Designing a minibinder against anaerobic sulfite reductase subunit C

The target is anaerobic sulfite reductase subunit C: MLVTVASGKGGTGKTTIVTNLALALVKKMPVQVLDCDVEEPNAHLFLHPVFQEEEEVTLLVPEVDNTKCNGCGKCSEVCAFHALAVAGGKVMTFPEMCHGCGGCAFACPRGAISEKPHRIGVVARGQAGRIDFAHGRIDVGVPLAPPVIRAVKRLARKEGLTLIDAPPGTSCPVVAAVKDSDFCLLVTEPTPFGLNDLKLAVGMVRELGIPFAVVINRSTLGDLRVERYCRQERIPILLKIPFDKRYAATYARGRCLVEEYPDWVPAFVGLWQEIERLVSQRARAAGN

The starting binder is: SGKLMREFMSLMEIVKSYLARIEMTRESGKLSDEQKNVIIEFLDERMENIVVEQRRVIRELRAQ

The predicted pose of the binder on its target:
Amino acid sequence: MLVTVASGKGGTGKTTIVTNLALALVKKMPVQVLDCDVEEPNAHLFLHPVFQEEEEVTLLVPEVDNTKCNGCGKCSEVCAFHALAVAGGKVMTFPEMCHGCGGCAFACPRGAISEKPHRIGVVARGQAGRIDFAHGRIDVGVPLAPPVIRAVKRLARKEGLTLIDAPPGTSCPVVAAVKDSDFCLLVTEPTPFGLNDLKLAVGMVRELGIPFAVVINRSTLGDLRVERYCRQERIPILLKIPFDKRYAATYARGRCLVEEYPDWVPAFVGLWQEIERLVSQRARAAGN
Amino acid sequence: SGKLMREFMSLMEIVKSYLARIEMTRESGKLSDEQKNVIIEFLDERMENIVVEQRRVIRELRAQ
Repeated sequence: MLVTVASGKGGTGKTTIVTNLALALVKKMPVQVLDCDVEEPNAHLFLHPVFQEEEEVTLLVPEVDNTKCNGCGKCSEVCAFHALAVAGGKVMTFPEMCHGCGGCAFACPRGAISEKPHRIGVVARGQAGRIDFAHGRIDVGVPLAPPVIRAVKRLARKEGLTLIDAPPGTSCPVVAAVKDSDFCLLVTEPTPFGLNDLKLAVGMVRELGIPFAVVINRSTLGDLRVERYCRQERIPILLKIPFDKRYAATYARGRCLVEEYPDWVPAFVGLWQEIERLVSQRARAAGN
Repeated sequence: SGKLMREFMSLMEIVKSYLARIEMTRESGKLSDEQKNVIIEFLDERMENIVVEQRRVIRELRAQ
């Protein structure tokens, strides 16, 4: 089963939900964690994996043979990102600006442009105890997260539970992380901005047609507006975690709630059971 | 074929439209910085889906 954990903004505790759920379940079933927050991966700070493999992620970018180029500029005309420029009757490339569409190589009337792999990031894989773990990291200055996210997601196992830690927000990286999941768990806070961001995330997940539910983190630091919204929209709330300075201190030490406070284990097992039930209900209704 | 190349160029105009909307959002005097970030991230997502579609069109053109 593929479950993506997402939020409408950073700082909601999304990664702590992923890591606590993984630790609560690892003795009961096979668990995989895929950290798809490739701009700033952080699940490893809580799970402490030992990495065994690393692979490059590449994008096809133009390479110009200036012995064939006549400086006509058709390549620049088909590039929306200004990854090619004509100067002095020759073409210069800026691979860091390229988005990999392939238009320039096709449009060149001289056949002067070929395509080559350009590294945009890496995927690392290993183990955090019994947890199968992978994360991706985009290279500094690279604007493109989705190809790296897709590379991490290709490591998803067919058996057991795969938890995807999505990037924050509702952007292209988040859609790449959430797409084709069996379930999406939305993590939010009871604040005015938390509600606004939750509404955007709900809109995204509904457009993708994925079953979803909500976890309210720091549930005692706000008001009932998120709960009221979820009731009005018939969105299940599967867990509320109160604000507690002890929990914040635990996370600051790079530890998970279920490690310091084992009494939390049943709550995360219960969270999983509710996810399983909701996925099972959706499958029966679609089959009808 | 000329039909597929016209499709590629149409997708490029959509990419340019998203780039312009992103820039307008950055310069808005009516939006908070957090609102700007949410909108820009959404527009980036839609733009990159169009770029992926452009790559697919090029693959089809090369297969002919």

All structures and effects described here come from computer prediction, and none has been confirmed by experiment.

The first variant makes the swaps R46V and R55D in the binder's second helix. The bottom line is poorer predicted binding. Neither design can be placed reliably on the target, so contacts cannot explain the drop. The starting design remains the incumbent, the best so far and the basis for the next variant.

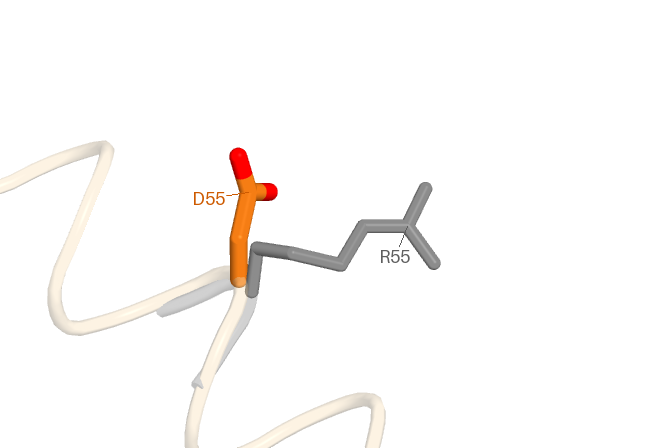
R55D is shown with the old binder laid onto the new pose, the old side chain gray and the new orange, with no target residue (blue in other close-ups) near enough to draw. The close-ups each come from a single predicted structure, whose polar contacts are dashed; the text follows the consensus of the predictions, so the two can differ.

Put simply, V38R, in the second helix, is predicted to leave the binder sticking about as before. Its position on the target is still uncertain, and the swap is dropped.

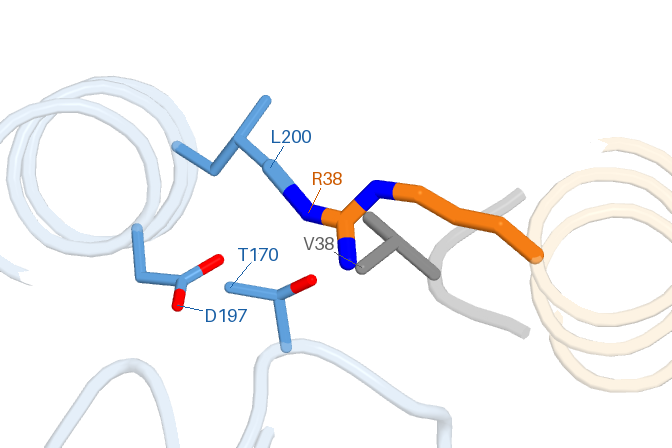
V38R is shown with target T170, D197 and L200.

Consider E45P with M47W, which together tend to worsen predicted binding. Again there are no trustworthy contacts to read. Proline may disrupt the second helix, where both swaps sit, but the bulky tryptophan could also be responsible. The incumbent stands.

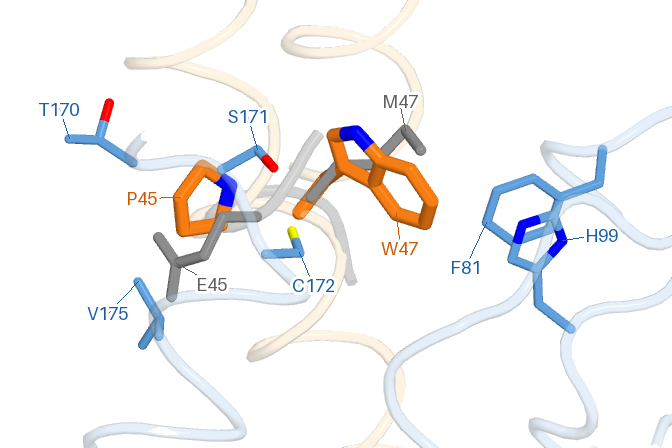
E45P and M47W are shown with target F81, H99, C172 and V175.

E34V, near the start of the second helix, renders the binder far more potent at binding in the prediction. The complex now has a well-defined arrangement, with binder V34 resting against target M204. A nonpolar side chain probably suits this methionine better than glutamate, whose charge is costly to shield from water. This variant becomes the incumbent.

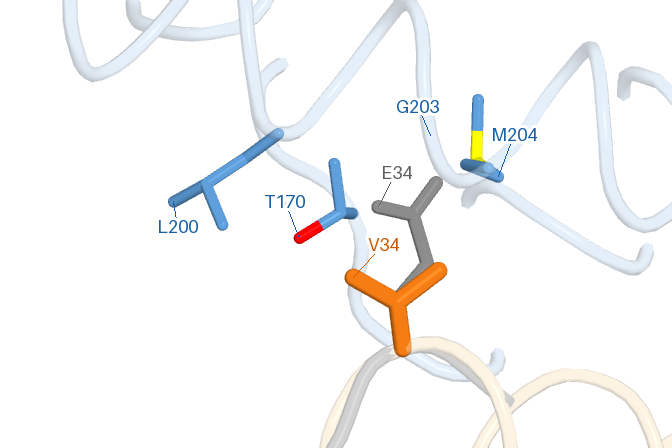
E34V is shown with target L200, G203 and M204, the old binder laid onto the new pose.

As far as predicted binding goes, M5E with F42Y is neutral. Binder position 5, in the first helix, still meets target F106, and position 42, in the second, still lies against target K179 and L208. The unchanged partners fit the unchanged result, and neither swap is kept.

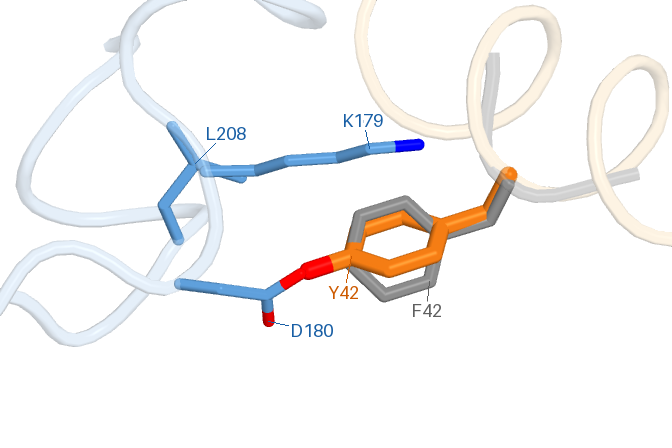
F42Y is shown with target K179, D180 and L208.

Binding is next modelled for V34T with V51F, which hurt it badly. Both second-helix positions keep their target partners: M204 for residue 34, and F81, H99 and C101 for residue 51. However, binder E48 trades its hydrogen bond to target H99 for a salt bridge to R150, and binder Q54 leaves target C101. The larger ring may crowd that loop, or threonine's hydroxyl may suit the methionine poorly. Both swaps are discarded.

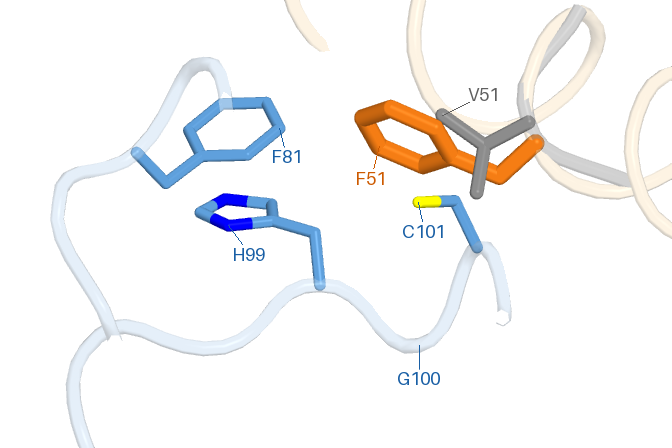
V51F is shown with target F81, H99 and C101.

For E48S with R55E, both in the second helix, the bottom line is much poorer predicted binding. Binder E48 hydrogen-bonds to target H99, whereas serine only grazes target R150. Binder R55 touches target L60, hydrogen-bonds to the G100 backbone and pairs with E115, while glutamate merely lies against target C101. Reversing the charge near an acidic residue is a plausible cause, although its effect is not isolated. The incumbent stays.

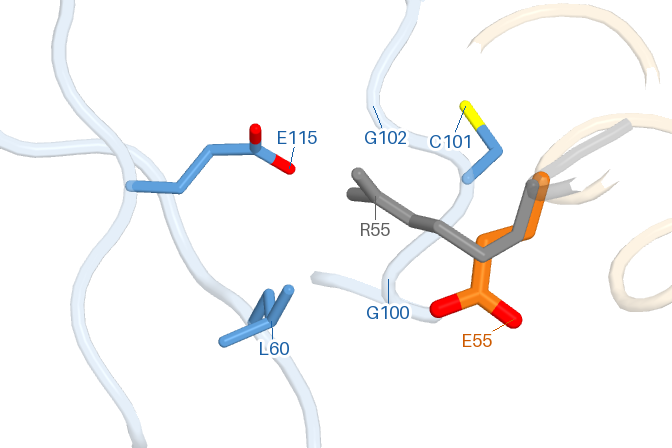
R55E is shown with target L60, G100, C101 and E115.

Put simply, F42D with M47I is expected to make the binder stick more tightly. On the second helix, D42 replaces the ring's packing against target K179 and L208 with a salt bridge to K179, while I47 keeps methionine's contact with target F81. Binder E41 shifts from target K179 to P146, and binder E48 gains salt bridges to target R150 and R154. Better charge pairing may contribute, though neither swap can be credited alone. Both are carried forward.

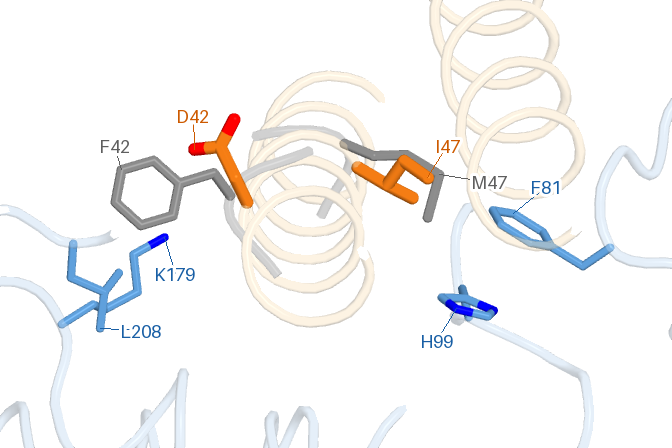
F42D and M47I are shown with target F81, K179 and L208.

Consider L4Y in the first helix with L61A in the second, which together tend to improve predicted binding. Binder Y4 brushes target F106, where leucine had no lasting contact, and A61 retains its predecessor's contact with that ring. Binder M5 also gains target A107, and binder F8 gains F106, suggesting that this end of the helix pair settles more snugly. The variant becomes the incumbent.

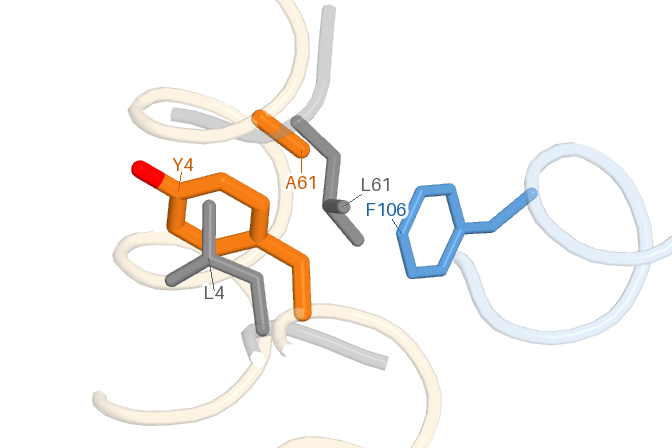
L61A and L4Y are shown with target F106.

M9R with V34Y renders the binder neither more nor less potent in modelled binding. In the first helix, position 9 exchanges nonpolar contact with target V78 for a salt bridge to E77. Binder Y34 keeps target M204 and adds G203, so this site appears to have room for a larger uncharged residue. Neither swap is retained.

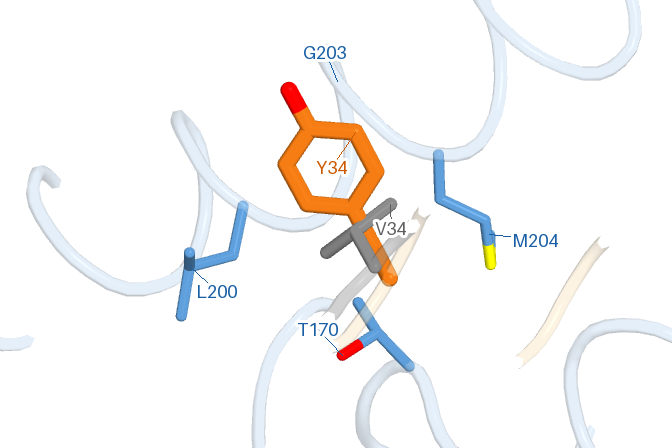
V34Y is shown with target G203 and M204.

As far as predicted binding goes, E45A is neutral. Alanine still touches target R150, but lacks both glutamate's salt bridge to target K179 and its repulsion from target D180, effects that may cancel. Binder E41 also takes over from D42 in pairing with that lysine. The incumbent keeps E45.

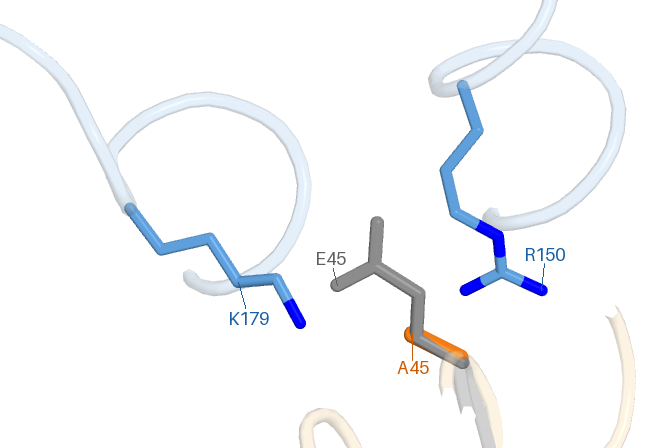
E45A is shown with target R150 and K179.

Binding is computed for L19V with E41W, which hurt it. In the first helix, the shorter V19 holds target F81 but loses A80. In the second, W41 keeps target V175 and A176 and adds K179, but gives up P146 and the salt bridge to R150. Binder V38 also loses target V175, and binder D42 its salt bridge. Shortened reach at 19 or excess bulk at 41 could be responsible, and the pair is dropped.

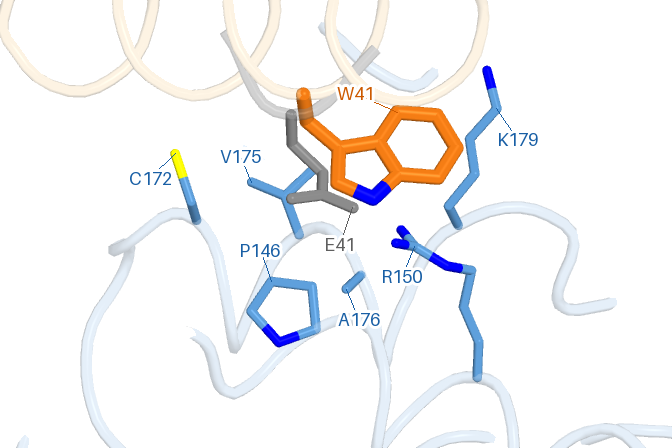
E41W is shown with target P146, R150, V175, A176 and K179.

The bottom line on L19K with I58T is much poorer predicted binding. Binder position 19 again loses target A80 while keeping F81, and position 58, late in the second helix, loses target G102 while keeping F106. Binder E48 also parts from target R154. Each swap puts a polar group at a largely nonpolar contact, which probably costs more than the packing gained by binder Y4 and V51 repays. The incumbent stands.

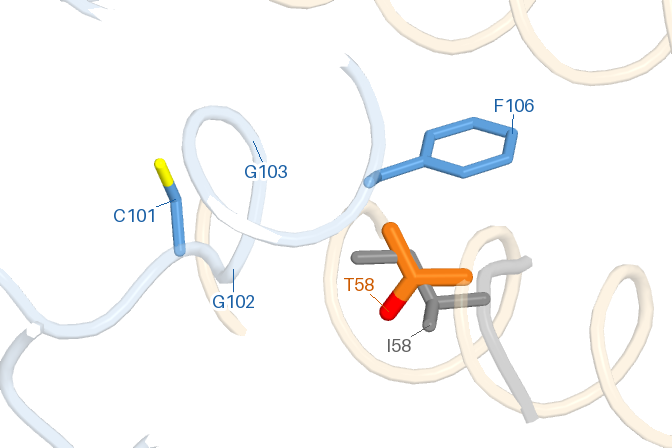
I58T is shown with target G102 and F106.

Put simply, G2E with V38I is expected to leave the binder sticking much as before. Position 2, at the start of the first helix, has no persistent target partner in either form. Binder I38 meets target V175, E207 and L208 just as valine does, as befits a conservative swap. Binder E41 again replaces D42 at target K179. Neither swap is kept.

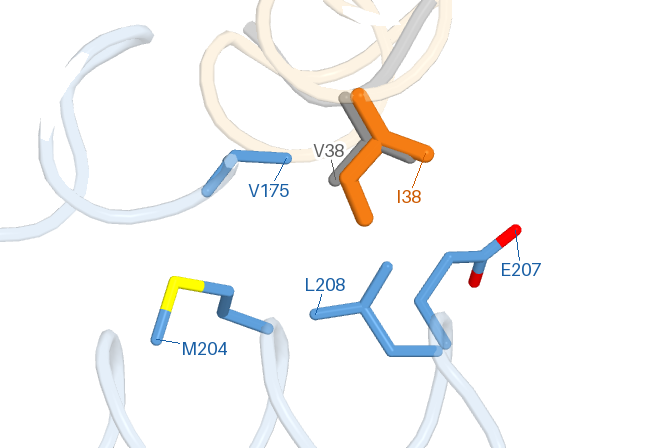
V38I is shown with target V175, E207 and L208.

Consider E41L with R62G, which tend to leave predicted binding alone. Leucine preserves glutamate's contacts with target P146, V175 and A176. It cannot pair with target R150, but binder D44 and E45 now do, perhaps compensating. Near the end of the second helix, G62 forfeits only arginine's glancing contact with target E115. The incumbent is unchanged.

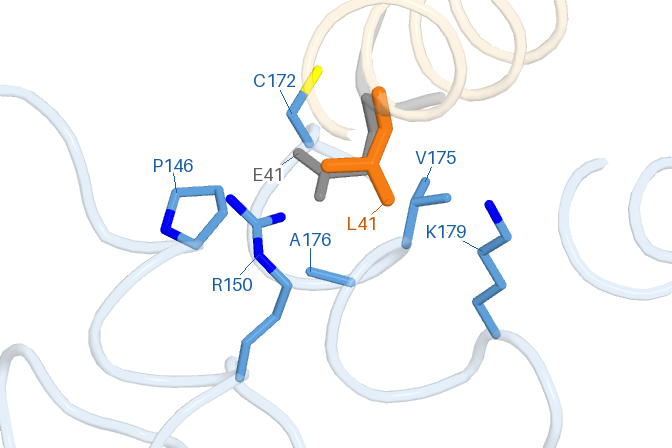
E41L is shown with target P146, R150, V175 and A176.

N37Y with V51Q, both in the second helix, renders the binder less potent in predicted binding. Tyrosine lies along target T170, S171 and C172 but loses asparagine's hydrogen bond to the T170 backbone. Glutamine keeps target C101 and trades H99 for F81, which binder I47 no longer touches. Either the missing hydrogen bond or the disturbed packing could explain the decline, and both swaps are rejected.

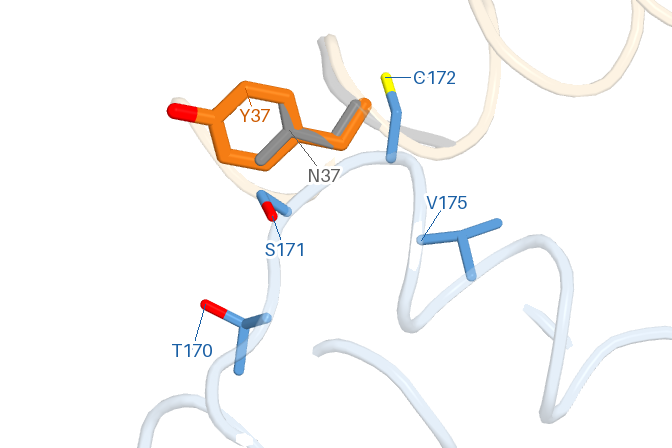
N37Y is shown with target T170, S171 and C172.

The best design overall carries L4Y, E34V, F42D, M47I and L61A, and is predicted with a confident interface and far better binding than the start: SGKYMREFMSLMEIVKSYLARIEMTRESGKLSDVQKNVIIEDLDERIENIVVEQRRVIREARAQ

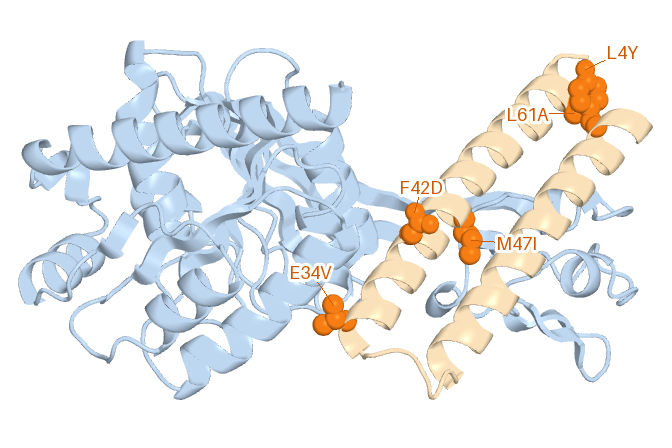
The final complex is shown with the target pale blue, the binder pale orange and the side chains that differ from the start as orange spheres.

The predictions most clearly favor an uncharged, largely nonpolar side chain at binder position 34, against target M204. Valine there gives the only large gain traced to a single swap. They also favor nonpolar coverage of the target's A80 and F81 loop by binder M12, V15, L19 and I47, and of target F106 by binder M5, F8, I58 and a small A61, accompanied by Y4. Compact branched residues suit binder position 38, against target V175 and L208, and position 51, against target H99 and C101.

Among polar contacts, the favored design has binder N37 bonded to the target T170 backbone, and binder R55 engaging target G100 and E115. Acids at binder positions 41, 42, 45 and 48 face target R150, R154 and K179, although individual salt bridges there appear interchangeable, and the charge at 41 or 45 can be spared.

The predictions disfavor glutamate at binder position 34. Less certainly, because the swaps come in pairs, they argue against proline within the second helix, an acid at 55, serine at 48, threonine at 34, large rings at 37, 41, 47 or 51, and shorter or more polar replacements at 19, 51 and 58.